# Replacements in an antibody Fv against a Hymenobacter AIG2-like protein

Target, a gamma-glutamylcyclotransferase AIG2-like domain-containing protein from Hymenobacter: MLGHLQFRALSPDEQTAYVFIYGTYLAQRYELEYGINLYHLDTFFCEVWVCQVQSEVVRLRSFTSRQPLLPYAALVRLPAL

Starting Fv: VH: QVQLVQSGAEVKKPGSSVKVSCKASGGSLSEYLISWVRQAPGQGLEWMGSIVNIIGIINYAQKFQGRVTITADESTSTAYMELSSLRSEDTAVYYCARALNKPDTHWGQGTLVTVSS VL: DIQMTQSPSSVSASVGDRVTITCRASQGIYIALNWYQQKPGKAPKLLIYAASHLQSGVPSRFSGSGSGTDFTLTISSLQPEDFATYYCQQAYILYTFGQGTKVEIK

Co-folded model of the target and the binder:
């Protein structure tokens, strides 16, 4: 399993593949025309942003902090931050 | 190696509830996806729900939303699945699985739940 | 929930035959698809993850391909021990299974 810095060094296409090989789906949210899927990758999290009109991945946002998890708080109990 | 040991077979009446346990030996459940999958006699595998306890995220299949409750107890390394309002079509073998989506997937031995009228 | 549709429901084939099983997702799931083998009375066994990655200890006659909505499991030369039921399972959003394909060896 890659650490967060090693993961961020991958190209966007490599990051997307890595997420679908090793990631654990946690939750989904929506923002405007984007569907946003949250995955857990051992020591960090990654959001995969998908344009719902074109069905394309447009952004990956990886993070180790808990603050970006706040939009998901209404869905689940979050661990202590 | 991790082993998942499930509670024993149960016979239940329609309208009642069943709670199946899944205990991990040689490993932890709290950091992993723990999934519940059932299989009715002669039928296919049906994902019911999953929990990632350390993150506190629980997901249920739409079909079971409202009838299934999945919990985990980190102190005993045990996950639970409770299915309420049982009917005859809930007769199945119920499996727990750790890391269902990953190469190191482990399955419990299965628990037969029979719902007889 | 994403529905997974397998075909065929069953196949009867001889040792040495090439067997192809398909799985279709109700929406795009990229490569987030696993294949399982289940023998009677046993828990399922992971064969392939991420559409095409062979699990450790699985014979090389098993292969997977596809992305998006259409996926294929191929057994290049069927062996007697390959008698089993095969399931696809998506892991893109939640963890739904296909209905299964029973492979019977003549």
């Amino acid at each position: 399993m890659l650490g967060h810095l090693q993961f961020r060094a991958l190209s966007p296409d490599e990051q997307t593949a890595y997420v679908f090989i090793y990631g654990t789906y946690l939750a989904q949210r929506y923002e405007l025309e984007y569907g946003i899927n949250l995955y857990h990758l051992d020591t960090f999290f990654c959001e995969v942003w998908v344009c719902q009109v074109q069905s394309e991945v447009v952004r990956l946002r990886s993070f180790t902090s808990r603050q970006p998890l706040l939009p998901y708080a209404a869905l689940v109990r979050l661990p202590a931050l | 190696q991790v082993q998942l040991v499930q509670s024993g077979a149960e016979v239940k009446k329609p309208g009642s509830s069943v709670k199946v346990s899944c205990k991990a030996s040689g490993g932890s459940l709290s950091e992993y996806l723990i999934s519940w999958v059932r299989q009715a006699p002669g039928q296919g595998l049906e994902w019911m729900g999953s929990i990632v306890n350390i993150i506190g995220i629980i997901n249920y299949a739409q079909k079971f939303q409202g009838r299934v409750t999945i919990t985990a107890d980190e102190s005993t390394s045990t996950a639970y699945m409770e299915l309420s309002s049982l009917r005859s079509e809930d007769t199945a073998v119920y499996y727990c699985a750790r890391a269902l989506n990953k190469p190191d997937t482990h399955w419990g031995q299965g628990t037969l739940v029979t719902v007889s009228s | 929930d994403i529905q997974m549709t397998q075909s065929p429901s069953s196949v009867s084939a001889s040792v040495g035959d090439r067997v192809t099983i398909t799985c279709r997702a109700s929406q795009g799931i990229y490569i987030a698809l696993n294949w399982y083998q289940q023998k009677p009375g046993k828990a399922p066994k992971l064969l392939i993850y991420a559409a095409s990655h062979l699990q450790s200890g699985v014979p090389s006659r098993f292969s997977g391909s596809g992305s998006g909505t259409d996926f294929t499991l191929t057994i290049s030369s069927l062996q007697p021990e390959d008698f089993a039921t095969y399931y696809c399972q998506q892991a893109y959003i939640l963890y739904t299974f296909g209905q299964g394909t029973k492979v019977e060896i003549k």

The site centered on a target helix bearing Phe20 and Ile21 and the following strand, Thr24 to Leu26. The light chain (LC) covered Phe20, Ile21 and Tyr25, while the heavy chain (HC) met Thr24 and Leu26. Antibody residues carry HC or LC, unprefixed residues are the target's, and numbering is sequential along each chain.

All structures and outcomes here were computed rather than measured, so real binding may differ. Each design was built on and compared with the best so far, the incumbent.

## HC G56N + LC H53V

HC G56N + LC H53V came out behind the starting Fv in the prediction. In CDR-H2, where glycine had only grazed the target, HC Asn56 hydrogen-bonded to the Arg77 backbone and lay against Leu78. In CDR-L2, however, LC Val53 lost the histidine's contact with Ile21, and elsewhere HC Lys102 lost its bond to the Tyr22 backbone. The gains at the edge apparently did not cover these losses.

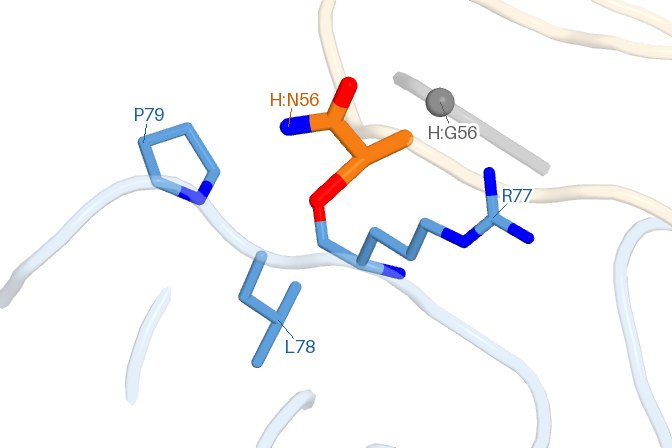
HC G56N beside target Arg77, Leu78 and Pro79, with the old residue gray, the new one orange and target residues blue. These views use one predicted model apiece and draw its polar contacts as dashes; a bond that most other predictions lack is treated as absent in the text.

## HC L33K + LC H53M

Predicted binding was reduced by HC L33K + LC H53M. HC Lys33 in CDR-H1 rested on Thr24 as leucine had, but HC Lys102 no longer hydrogen-bonded to that threonine. LC Met53, although hydrophobic, did not keep the Ile21 contact. Either replacement could have been responsible.

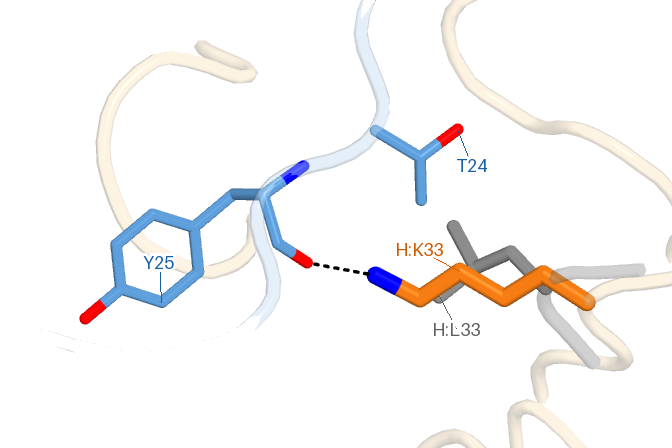
HC L33K with target Thr24 and Tyr25.

## LC L94S + LC Y95E

Predicted affinity fell with LC L94S + LC Y95E in CDR-L3. LC Leu94 had packed against Tyr25, and LC Tyr95 had hydrogen-bonded to its backbone. Serine only brushed Tyr25 and glutamate found no lasting partner, suggesting that smaller, more polar side chains suited this aromatic patch poorly.

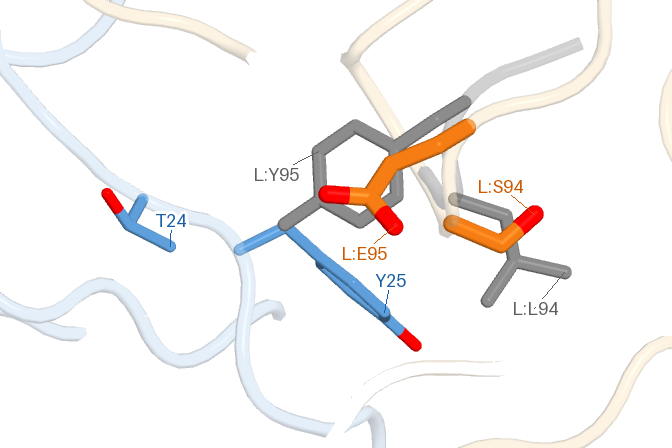
LC L94S + LC Y95E near target Thr24 and Tyr25.

## HC I57L + HC N101G

HC I57L + HC N101G was predicted to impair binding. Moving the side-chain branch at HC position 57 in CDR-H2 loosened the packing against Leu26 and Val76. In CDR-H3, glycine gave up the asparagine's hydrogen bonds to Thr24 and the Gly23 backbone. HC Lys102 picked up Gly23 but released Tyr22 and Thr24.

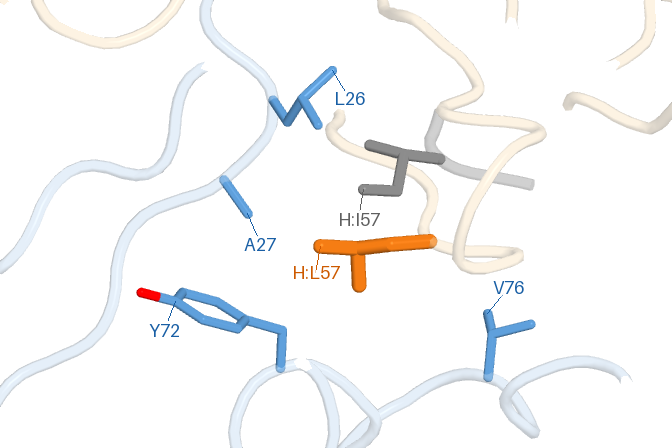
HC I57L among target Leu26, Ala27, Tyr72 and Val76.

## LC A91W

LC A91W came out far behind in the prediction. LC Ala91 in CDR-L3 had sat just within reach of Tyr25 and Tyr39, and with tryptophan the complex could not be modelled reliably. There may have been no room for the large ring.

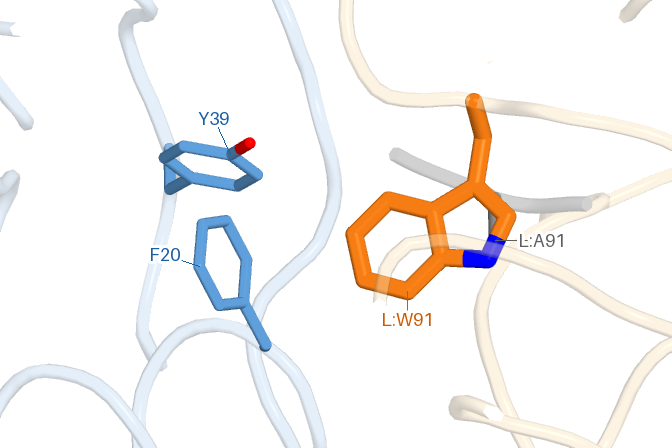
LC A91W with target Phe20 and Tyr39.

## LC Y30W + LC H53R

Predicted affinity rose with LC Y30W + LC H53R, which became the incumbent. LC Trp30 in CDR-L1 kept the tyrosine's contacts with Phe20 and Val57, LC Arg53 stayed against Ile21, and LC Ile31 now reached Ile21 too. The broader ring may have covered the hydrophobic patch better, and arginine's long stem can lie along a nonpolar residue, but neither replacement was tested alone.

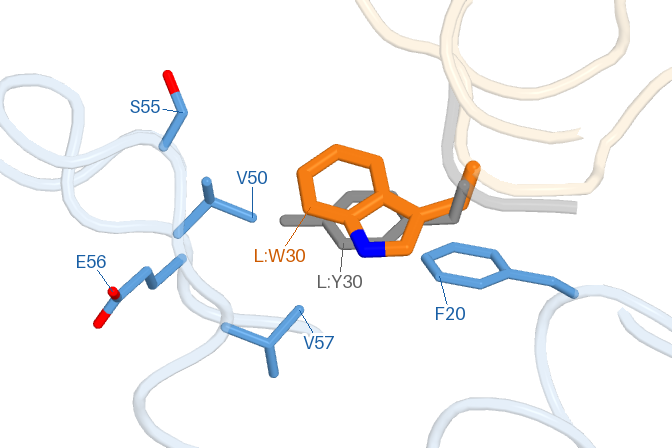
LC Y30W among target Phe20, Val50 and Val57.

## HC I54D + LC Y92F

Predicted binding was essentially unchanged by HC I54D + LC Y92F, so the incumbent stayed. HC Asp54 in CDR-H2 lost the backbone hydrogen bond that isoleucine had made to Arg66. LC Phe92 in CDR-L3, lacking the hydroxyl, lost the bond to Asn37 but kept its Phe20 packing and its backbone bond to Tyr39. Unless opposing effects cancelled, the lost bonds mattered little.

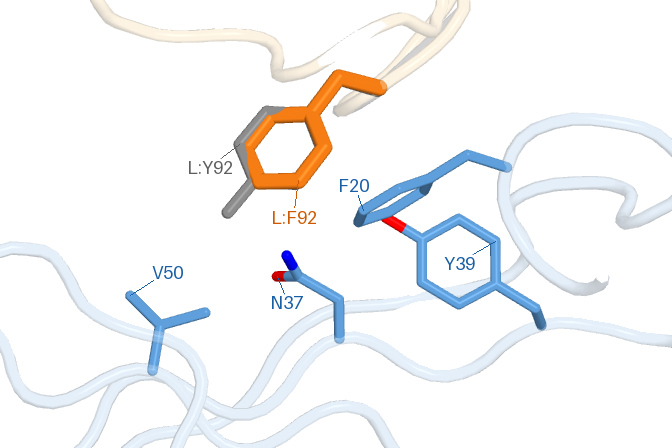
LC Y92F beside target Phe20, Asn37 and Tyr39.

## LC I93L

LC I93L was expected to hurt binding and was dropped. This CDR-L3 side chain stayed on Tyr25 but shifted from Asn37 to Gln28. Although LC Tyr92 gained contact with Asn37, HC Lys102 lost its bonds to Tyr22 and Thr24, and LC Ile31 left Ile21. A change in branching alone seemed to disturb the fit well beyond its own loop.

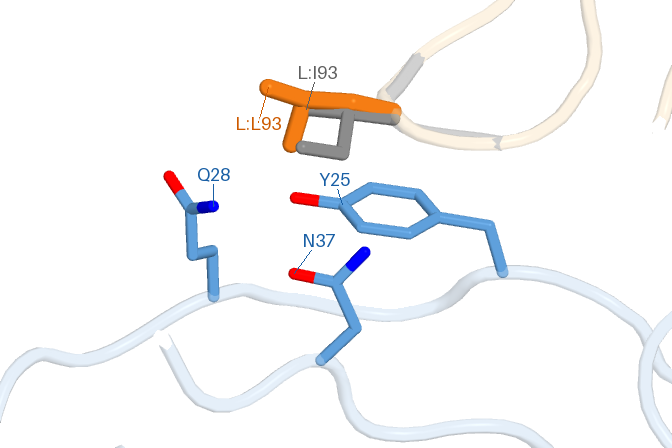
LC I93L with target Tyr25, Gln28 and Asn37.

## HC E31D + LC R53S

With HC E31D + LC R53S, predicted affinity fell. HC position 31 in CDR-H1 only skimmed His40 with either acid, whereas LC Ser53 lost the arginine's packing against Ile21. That loss was the likelier cause, echoing the valine and methionine designs.

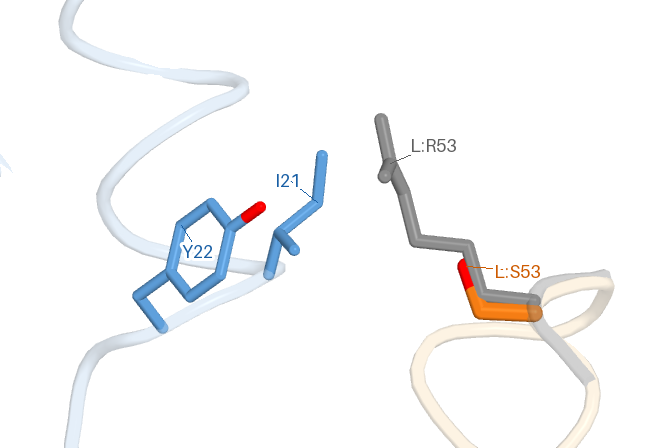
LC R53S near target Ile21 and Tyr22.

## HC N101G

HC N101G alone came out ahead in the prediction and was carried forward. The asparagine's hydrogen bond to the Gly23 backbone disappeared, and HC Lys102 took over that partner in place of its bond to Thr24. Glycine may have given the lysine room or flexibility to reach the end of the helix, where free carbonyls suit a positive charge. This cast suspicion on HC I57L in the earlier pairing, although the LC had also changed since then.

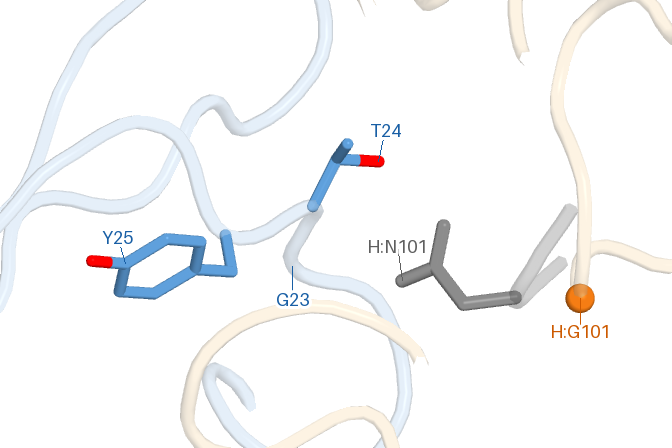
HC N101G beside target Gly23, Thr24 and Tyr25.

## LC W30R + LC Y95M

Predicted binding was sharply reduced by LC W30R + LC Y95M. LC Arg30 kept Phe20 and hydrogen-bonded to the Ser55 backbone, but lost Val57. LC Met95 retained neither the packing nor the hydrogen bond at Tyr25. Removing aromatic rings from separate patches probably cost more than the new polar contact returned.

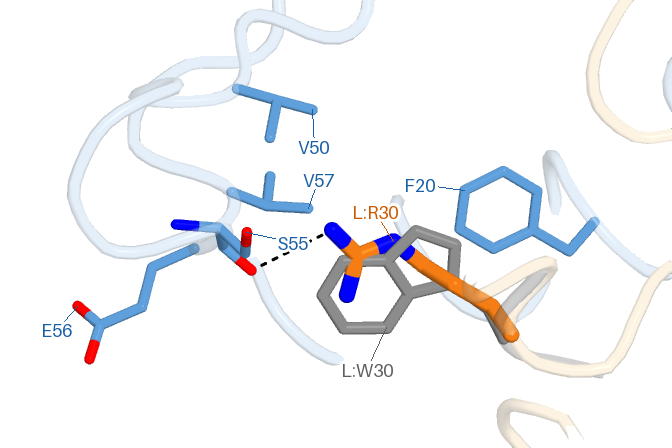
LC W30R among target Phe20, Ser55 and Val57.

## HC K102P + LC Y92F

HC K102P + LC Y92F was predicted to impair binding severely. HC Lys102 had bonded to the Tyr22 and Gly23 backbone and leaned on Thr24; proline, which cannot donate hydrogen bonds, hardly reached the target. LC Phe92 again lost the Asn37 bond. Because LC Y92F had been tolerated in an earlier pair, proline was the stronger suspect.

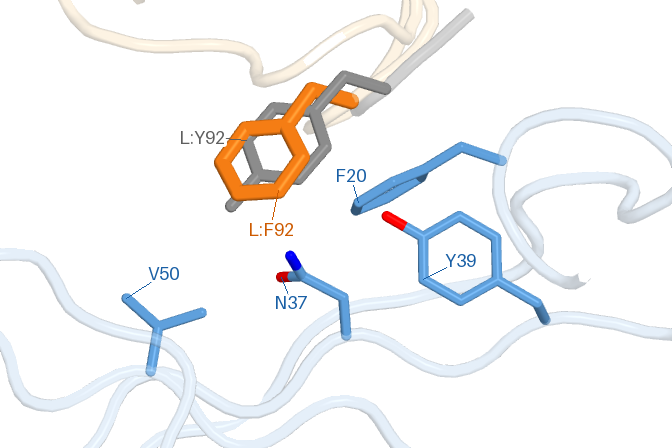
LC Y92F with target Phe20, Asn37, Tyr39 and Val50.

## LC Y92F + LC Y95A

The design with LC Y92F + LC Y95A came out behind in the prediction. LC Phe92 behaved as before, while LC Ala95 gave up the tyrosine's packing and hydrogen bond at Tyr25. Every design lacking LC Tyr95 had lost ground, which pointed to its importance, though it was never replaced alone.

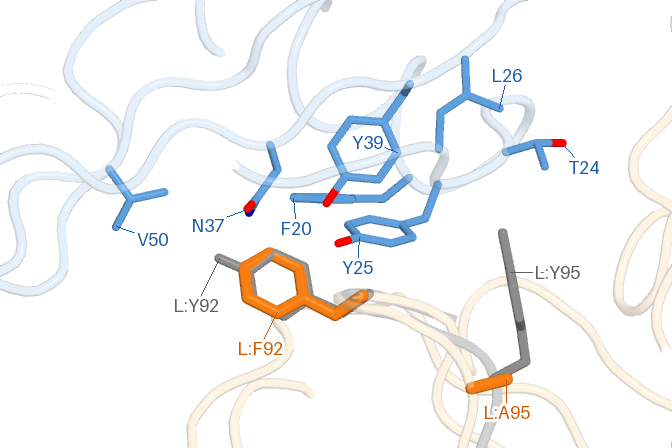
LC Y92F + LC Y95A near target Phe20, Tyr25, Asn37 and Tyr39.

## HC I58S + HC N59R

Predicted affinity fell steeply with HC I58S + HC N59R in CDR-H2. HC Ile58 had made only glancing contact with Val76, while HC Asn59 had hydrogen-bonded to the Leu26 backbone. Arginine may have been too long for that role, but no dependable pose emerged to explain the result.

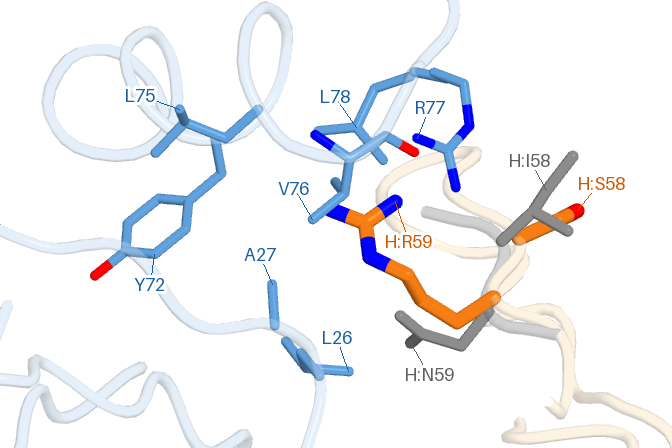
HC I58S + HC N59R laid onto the incumbent's pose, near target Leu26, Ala27 and Val76.

## HC N59L + HC K102S

HC N59L + HC K102S was expected to hurt binding greatly, and the Fv's placement was again uncertain. Leucine's side chain could not reproduce the hydrogen bond to Leu26, and serine was probably too short to reach Tyr22 and Gly23 as lysine had. Their separate costs remained unknown.

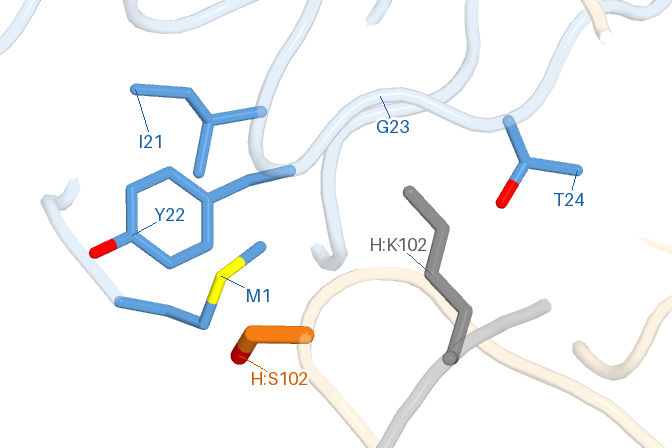
HC K102S laid onto the incumbent's pose, near target Ile21, Tyr22, Gly23 and Thr24.

## HC I54E + LC I93A

Predicted binding was improved by HC I54E + LC I93A, and both were kept. HC Glu54 lost the backbone bond to Arg66 and had no persistent contact. LC Ala93 stayed on Tyr25 but left Asn37, which LC Tyr92 now bonded through its backbone instead of its side chain. LC Trp30 gained Glu56, and HC Lys102 moved from the Tyr22 backbone to that of Ile21. The small alanine may have let the LC settle closer, but a contribution from glutamate could not be excluded.

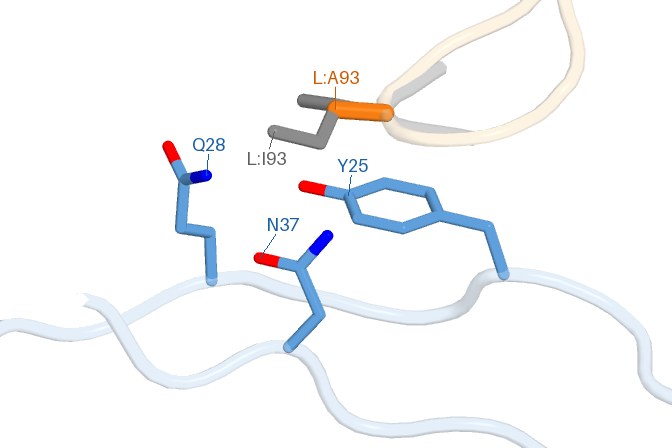
LC I93A beside target Tyr25, Gln28 and Asn37.

## The final design

The best design combined HC I54E + HC N101G + LC Y30W + LC H53R + LC I93A. It came out far ahead of the start in the prediction, with a confidently modelled interface.

Final Fv: VH: QVQLVQSGAEVKKPGSSVKVSCKASGGSLSEYLISWVRQAPGQGLEWMGSIVNEIGIINYAQKFQGRVTITADESTSTAYMELSSLRSEDTAVYYCARALGKPDTHWGQGTLVTVSS VL: DIQMTQSPSSVSASVGDRVTITCRASQGIWIALNWYQQKPGKAPKLLIYAASRLQSGVPSRFSGSGSGTDFTLTISSLQPEDFATYYCQQAYALYTFGQGTKVEIK

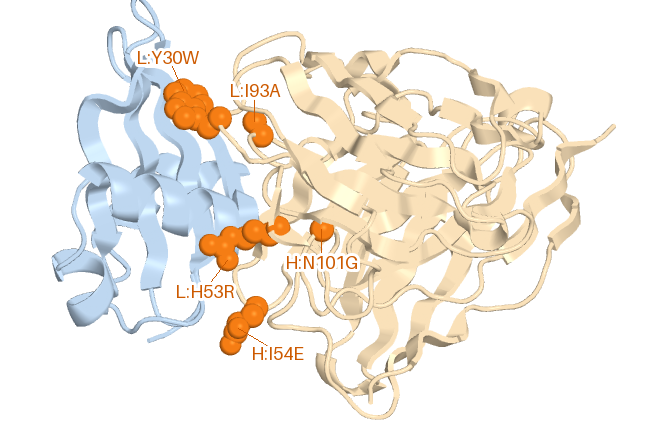
The whole final complex, with the target pale blue, the Fv pale orange and side chains that differ from the start as orange spheres.

## What this target wants from a binder

The predictions favored hydrophobic cover for the target helix: aromatic rings at LC positions 30 and 92 against Phe20, with LC Trp30 extending to Val50 and Val57, and a side chain such as LC Arg53 that stayed on Ile21. Along the strand, LC Leu94 and LC Tyr95 held Tyr25, HC Leu33 met Thr24, and HC Val52, HC Ile55 and HC Ile57 surrounded Leu26.

They also favored side chains able to hydrogen-bond to the target backbone: HC Lys102 at the helix end, LC Tyr95 at Tyr25 and HC Asn59 at Leu26. Small neighbors fitted well, namely glycine at HC position 101 and, less certainly, alanine at LC position 93.

The clearest things to avoid were tryptophan at LC position 91 and leucine at LC position 93. Paired replacements also argued against leucine at HC position 57, against losing the Ile21 contact, and against giving up HC Asn59, HC Lys102 or LC Tyr95.